Side-chain replacements in a minibinder against a DUF6884 protein

The target, a DUF6884 domain-containing protein from Bacillales: MVPLCIIPCGKKKIWDLDPEAGAVYAKDAYQGTLHHKCRKYAEANGCDWTILSARHGFLLPYDIVPENYDTGFHFPKDQIIADAALTQQWQDKNLYATDTLVLLTGKKHEKVLERVLSQPEQYEWQKPLQGCRGIGDILQRLDLLSSTNT

The starting 74-residue binder: QGYVRLTPAERRVLEELQERLRAVDAANMPELVRELLEELERSPEASEEAKHAIKYIVRRQALGIMRAARRAAQ

Computed backbone of the complex, before any changes:
């Protein structure tokens, strides 16, 4: 089974560059450096990837993001996607079809995953960014891990 | 790299492929997927961007079916 990378959205989105973009694929919606380096890591390592969004839940590359938004997991629980919806998406989008989860997000997203997966212990969890001490360190680690795996 | 959604015709192509996946045993899934993706590549009803999206969705669904069958056999 191909590993699945869980990657972040980031704040910078396509509508910051093109306010008239309308609905776009998830692969085109997020424009931040961290997001793109996480995708480069996934591609260089032969992984599939999914975004974990506080508003839309799990987004595969060709899922539609209909418009701009500014929702994060720090928002009140009634303003973010429900745990039950995330659990349903995991099944409906066939995200369970992997043996390995590669976590490229932080602790808040990790806790969400542990809470919404029915059997989180069944997966091998990899955390390549564990121990990094800020965004600069994270970006450098991603560059290194993406270039040495060819 | 454009901003792309599936047209109604492209959505019908996807839905037909998904139904064919559900109709076959998991043991035959790799051969069916290969055949479906070859058919998709020749389709005049889908743009190249739509073909990439449909291929991705079909592969994910096939993996889900095969994993479910693998677990049932264990």
């Amino acid at each position: 089974m191909v590993p699945l990378c869980i990657i972040p959205c980031g704040k910078k989105k396509i509508w910051d560059l093109d306010p008239e973009a309308g609905a776009v694929y998830a692969k085109d919606a997020y424009q931040g450096t961290l997001h793109h380096k996480c995708r480069k890591y996934a591609e260089a390592n032969g992984c599939d990837w999914t975004i974990l969004s506080a508003r839309h839940g799990f987004l595969l590359p060709y899922d539609i993001v209909p418009e701009n938004y500014d929702t994060g997991f720090h928002f009140p629980k009634d303003q973010i996607i429900a745990d039950a919806a995330l659990t349903q998406q995991w099944q409906d989008k066939n995200l369970y079809a992997t043996d390995t989860l590669v976590l490229l997000t932080g602790k808040k997203h990790e806790k969400v995953l542990e809470r919404v997966l029915s059997q989180p212990e069944q997966y091998e969890w990899q955390k390549p960014l564990q121990g990094c001490r800020g965004i600069g360190d994270i970006l450098q680690r991603l560059d290194l891990l993406s270039s040495t795996n060819t | 790299q454009g901003y792309v959604r599936l047209t109604p015709a492209e959505r019908r192509v996807l839905e037909e492929l998904q139904e064919r996946l559900r109709a076959v045993d998991a043991a035959n899934m790799p051969e069916l997927v290969r055949e479906l993706l070859e058919e998709l590549e020749r389709s005049p009803e889908a743009s190249e961007e739509a073909k990439h999206a449909i291929k991705y969705i079909v592969r994910r669904q096939a993996l889900g079916i095969m994993r479910a069958a693998r677990r049932a056999a264990q």

The site consists mostly of loops. The binder's third helix runs from target Tyr25 and Tyr62, past Asp48, to Tyr96 and Asp99, while its N-terminal loop rests against target Ile64. All structures and binding effects here are computed predictions, not experimental findings.

What happens to affinity when p.Arg60Lys + p.Arg71Lys is introduced into the binder? Predicted affinity falls. In the starting helix, Arg60 forms a salt bridge with target Asp48 and a hydrogen bond to the target's Asn94 backbone, while Arg71 hydrogen-bonds to target Gln122. The mutant cannot be placed reliably, suggesting that positive charge alone is insufficient at one or both positions.

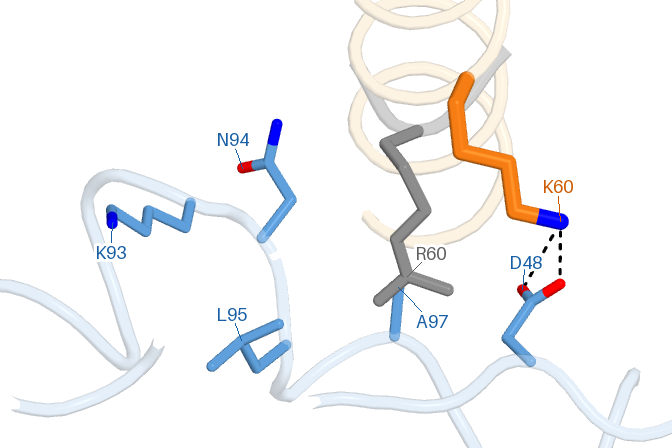
The p.Arg60Lys replacement near target Asp48 and Asn94, with the old side chain gray, the new one orange and target residues blue. Here and below, any dashes link polar atoms that lie close in one sampled model; some don't hold up in repeat predictions, and the text doesn't count them.

Does p.Arg60Glu + p.Leu63Ile make this a weaker binder? Yes, it is predicted to be weaker. Binder Leu63 only grazes target Met1 and Ala97. The new contacts are uncertain, but Glu60 plausibly repels target Asp48 where arginine attracts it.

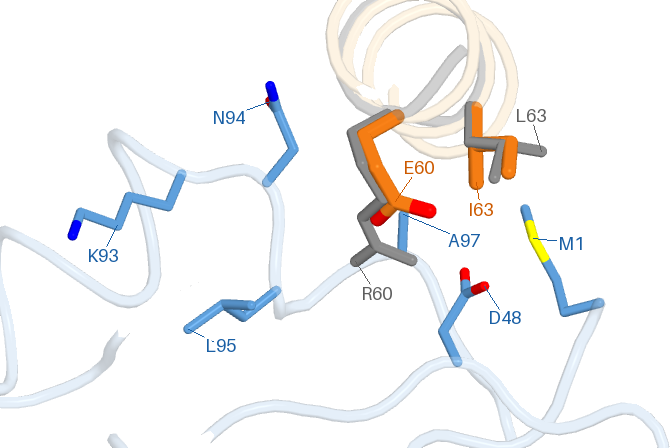
The p.Arg60Glu + p.Leu63Ile mutant overlaid on the earlier pose, near target Met1, Asp48 and Ala97.

How does p.Glu49Ser change binding? It erodes modelled binding. Binder Glu49 lies against target Tyr25 and pairs with Lys27, despite the target's nearby Asp28. No dependable pose emerges for the mutant, whose short, neutral serine probably supplies neither interaction.

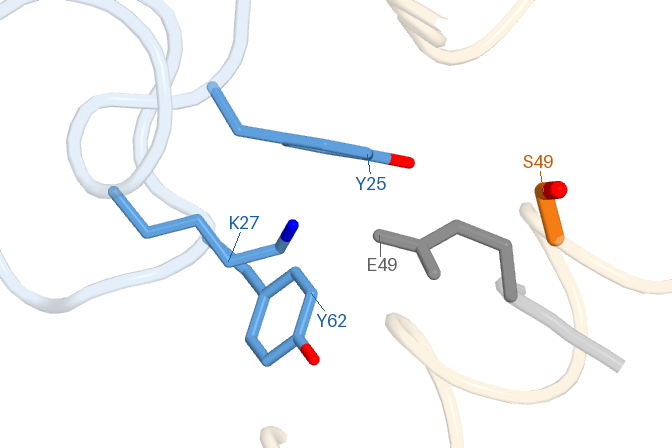
The p.Glu49Ser replacement beside target Tyr25 and Lys27.

Verdict on p.Glu49Asp + p.Arg60His? Detrimental, by prediction. Both original residues form salt bridges, to target Lys27 and Asp48 respectively. Aspartate has less reach and histidine is mostly uncharged, so either bridge may suffer, though the new geometry is unresolved.

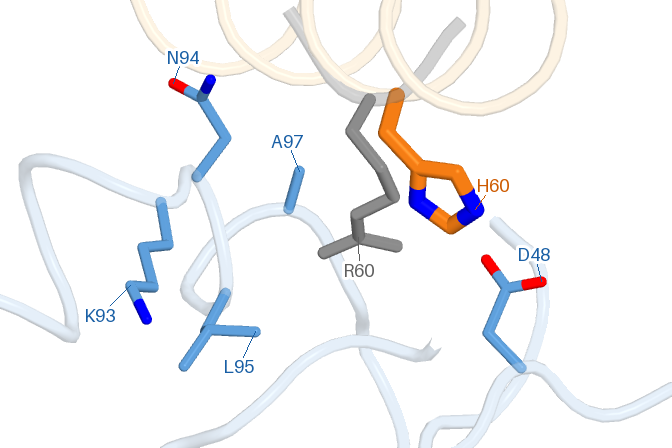
The p.Arg60His replacement overlaid on the earlier pose, near target Asp48 and Asn94.

What is the call on p.Tyr3Trp + p.Glu49Tyr: keep, cut, or indifferent? Cut; computed binding worsens. Tyr3, in the binder's loop, only brushes target Ala23. The mutant's placement is uncertain, but Tyr49 lacks the charge that pairs with target Lys27, a likely cost.

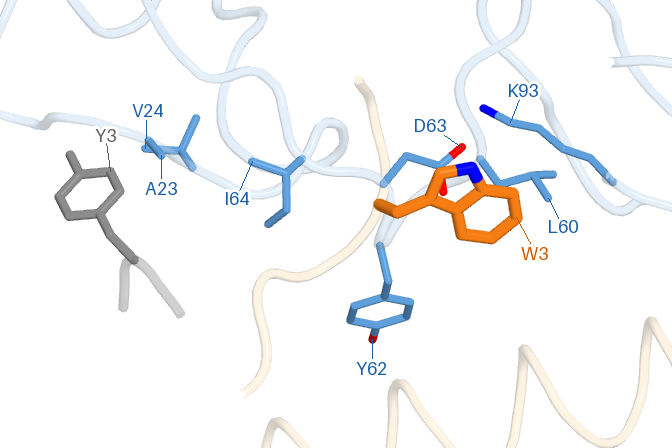
The p.Tyr3Trp replacement overlaid on the earlier pose, near target Ala23 and Ile64.

What's the verdict on p.Ala53Ser? Unfavourable, with weaker binding expected. The methyl group of binder Ala53 sits against target Tyr62. Serine yields no trustworthy pose; its hydroxyl may be costly to bury against that ring, and it favours a helix less.

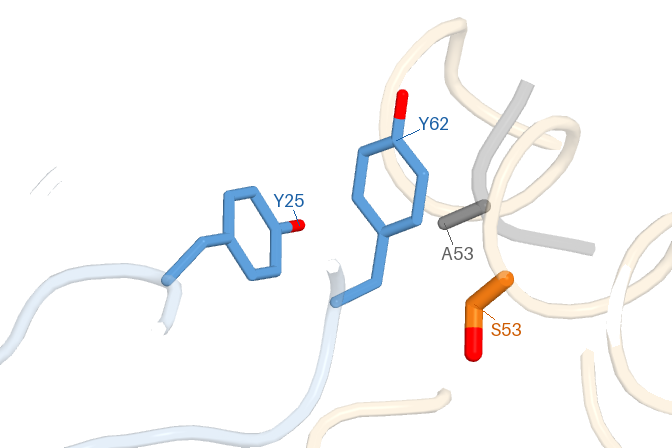
The p.Ala53Ser replacement beside target Tyr25 and Tyr62.

What happens to affinity with p.Tyr56His? Modelled affinity falls. Binder Tyr56 covers target Leu60, Pro61 and Tyr62 from the third helix. Histidine's contacts cannot be assigned, but its smaller, more polar ring probably suits this hydrophobic patch less well.

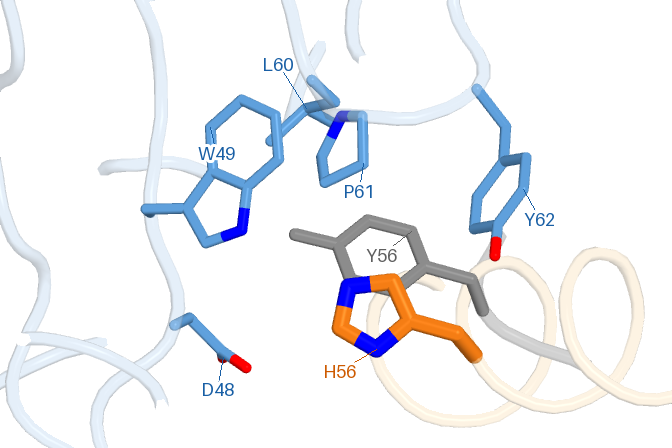
The p.Tyr56His replacement beside target Leu60, Pro61 and Tyr62.

Does p.Val4Leu + p.Glu49Trp weaken the binder? Yes, according to the prediction. Binder Val4 makes only glancing contact with target Ile64, and the mutant has no clear docking position. Tryptophan cannot reproduce Glu49's salt bridge to target Lys27, although either replacement could be responsible.

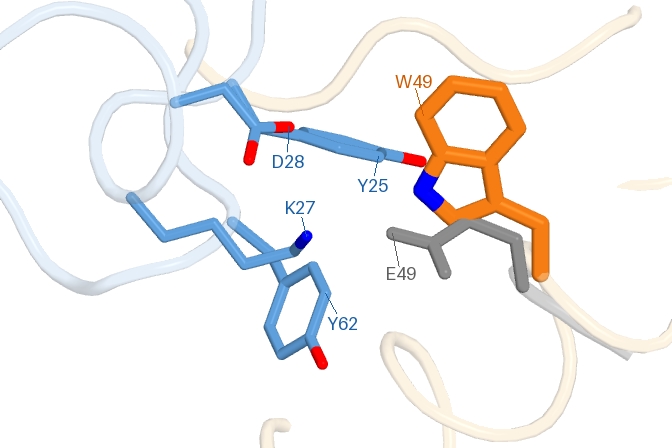
The p.Glu49Trp replacement overlaid on the earlier pose, near target Tyr25 and Lys27.

How does p.Arg67Ala change binding? It greatly boosts predicted binding, and this mutant displaces the starting design as the running best. Late in the third helix, Arg67 lies against target Met1, Tyr96 and Ala97, forms a salt bridge with Asp99, and hydrogen-bonds to Gln122 and the Thr98 backbone. Alanine keeps the packing and gives up those polar links, while binder Arg71 gains a hydrogen bond to the target's Tyr96 backbone. A small, helix-favouring residue may let the helix settle more comfortably, outweighing the lost bonds.

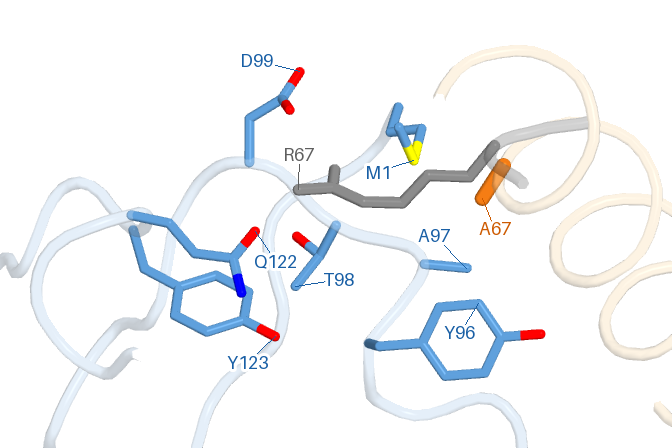
The p.Arg67Ala replacement among target Met1, Tyr96, Ala97 and Asp99.

Verdict on adding p.Arg60Leu + p.Arg70Met? Strongly detrimental to computed binding. These binder arginines pair with target Asp48 and Asp99 respectively. Neither hydrophobic replacement can form a salt bridge, which may explain why no convincing complex emerges.

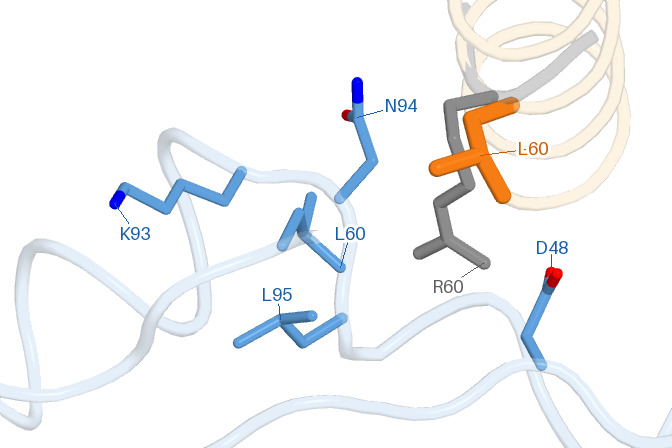
The p.Arg60Leu replacement overlaid on the earlier pose, near target Asp48 and Asn94.

Keep, cut, or indifferent for p.Arg5Met + p.Ala53Trp? Cut; predicted binding worsens sharply. In the running best, Arg5 touches target Ala23 and Ile64 and hydrogen-bonds to the Ala23 backbone, which methionine's side chain cannot do. Tryptophan may also crowd target Tyr62 where Ala53 fits, but there is no reliable pose to confirm this.

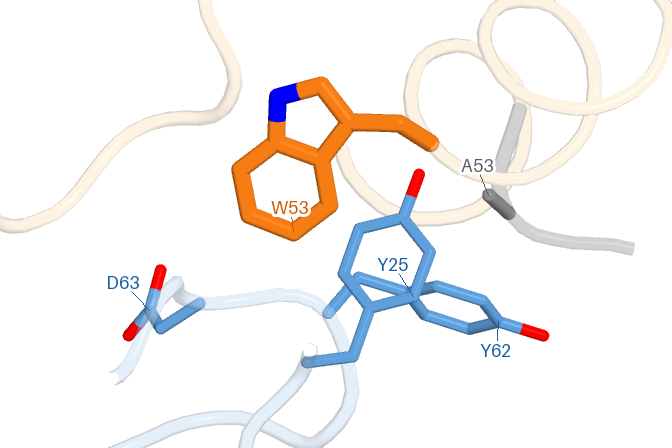
The p.Ala53Trp replacement beside target Tyr25, Tyr62 and Asp63.

What's the verdict on p.Tyr3Arg + p.Arg60Asn? Unfavourable, with much weaker modelled binding. Binder Tyr3 has no persistent target contact, so suspicion falls on position 60. The new contacts are unknown, but short, neutral asparagine cannot replace the salt bridge to target Asp48.

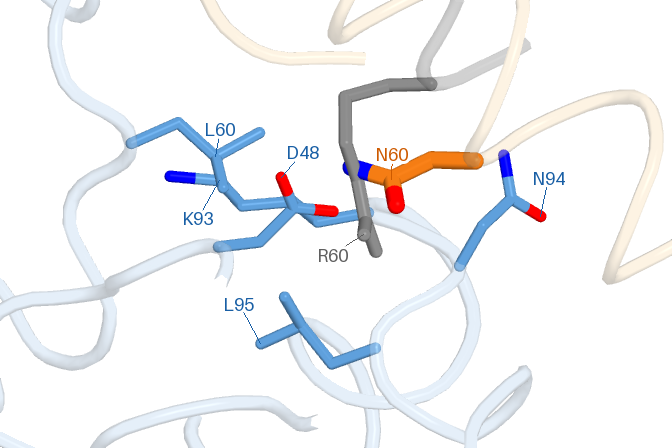
The p.Arg60Asn replacement near target Asp48 and Asn94.

What happens to affinity with p.Leu6Glu + p.Arg60Glu? Expected affinity falls steeply. Leu6, in the binder's loop, only skims target Tyr25. The mutant's arrangement is uncertain, though trading Arg60's salt bridge for an acid near target Asp48 is again a plausible cause.

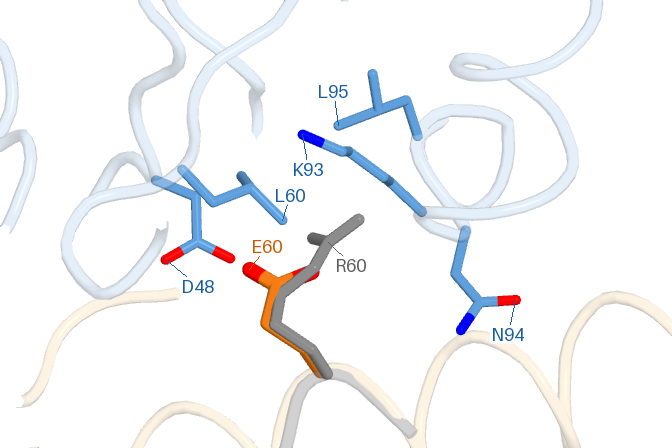
The p.Arg60Glu replacement overlaid on the earlier pose, near target Asp48 and Asn94.

Does p.Tyr3Gly + p.His52Leu make this a weaker binder? No, a stronger one by prediction, and both replacements join the running best. Binder position 3 has no lasting target contact before or after. In the third helix, Leu52 nestles against target Tyr62, which histidine scarcely reaches, and binder Arg70 gains contact with target Met1. Better hydrophobic packing is a reasonable explanation, though glycine may contribute too.

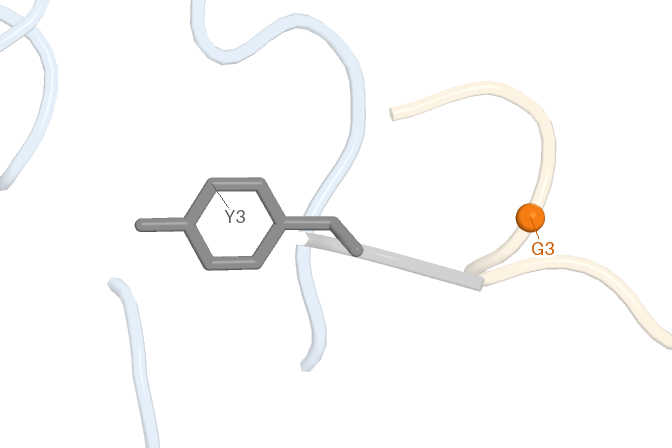
The p.Tyr3Gly replacement, with the old binder overlaid on the new pose and no target residue close enough to draw.

How does p.Leu52Glu + p.Tyr56Phe change binding? It leaves computed binding about as is, so neither replacement is kept. Binder Glu52 hardly reaches target Tyr62. Phe56 still covers target Leu60, Pro61 and Tyr62, but loses the packing and hydrogen bond that Tyr56 now makes with target Asp48. Binder Arg60 gains contact with target Lys93 and Asn94, while binder Ala67 leaves target Met1 and binder Arg71 loses its bond to the target's Tyr96 backbone. These changes may offset one another.

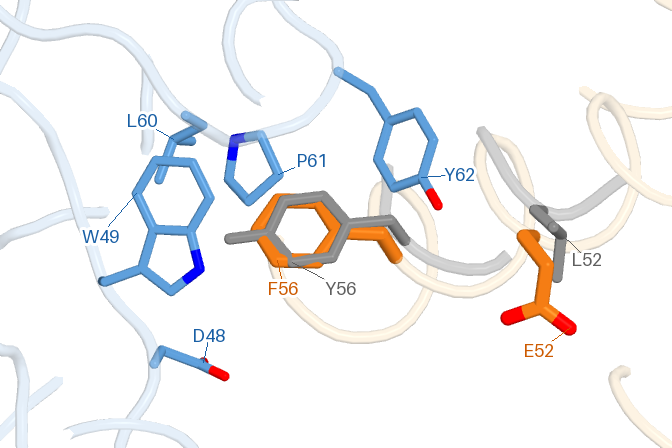
The p.Leu52Glu + p.Tyr56Phe replacements near target Asp48, Leu60, Pro61 and Tyr62.

Verdict on p.Val4Asp + p.Arg5Leu? Beneficial to predicted binding, and both are carried forward. Beforehand, binder Val4 contacts target Ala23, Val24, Tyr25 and Ile64, with a backbone hydrogen bond to Tyr25, while binder Arg5 leans on Ile64. Afterwards, Asp4 only grazes target Ile64, and Leu5 covers target Val24, Tyr25 and Ile64. Binder Glu49 loses its packing against target Tyr25, and Arg71 its bond to target Gln122. Leucine appears to take over as the loop's hydrophobic anchor, although neither replacement is tested alone.

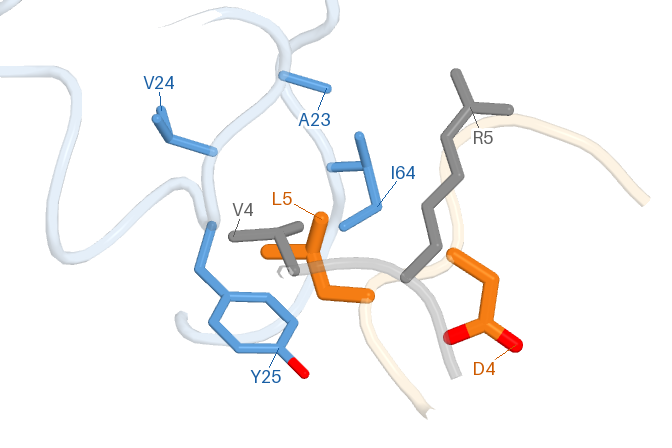
The p.Val4Asp + p.Arg5Leu replacements beside target Ala23, Val24, Tyr25 and Ile64.

The best design overall, predicted to bind far better than the start, carries p.Tyr3Gly + p.Val4Asp + p.Arg5Leu + p.His52Leu + p.Arg67Ala: QGGDLLTPAERRVLEELQERLRAVDAANMPELVRELLEELERSPEASEEAKLAIKYIVRRQALGIMAAARRAAQ

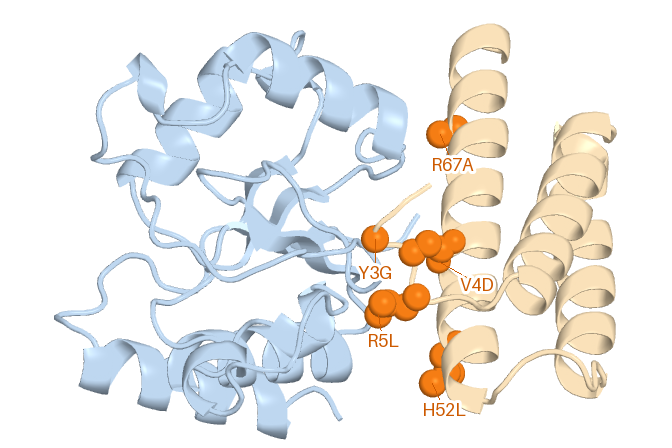
The whole final complex, with the target pale blue, the binder pale orange and side chains that differ from the start as orange spheres.

Against this target, the predictions favour closely fitting nonpolar side chains alongside arginines that meet its acids. In the confidently modelled final interface, binder Leu5 covers target Val24, Tyr25 and Ile64, the small Ala53 meets target Tyr62, and the aromatic Tyr56 spans target Leu60 to Tyr62 while hydrogen-bonding to Asp48. Leucine at binder position 52 may help, but glutamate there is tolerated together with Phe56. Farther along, binder Gly64 makes a backbone hydrogen bond to target Tyr96, and alanine suits position 67 far better than arginine.

Binder Arg60 pairs with target Asp48 and bonds to the target's Lys93 and Asn94 backbone, while Arg70 pairs with target Asp99. Every mutant lacking Arg60 fares worse, though each carries another replacement too. The predictions also argue against serine or, less certainly, great bulk at binder position 53, histidine at 56, and replacing Glu49, although that glutamate is tested only in the starting design and is not among the final interface's main contacts.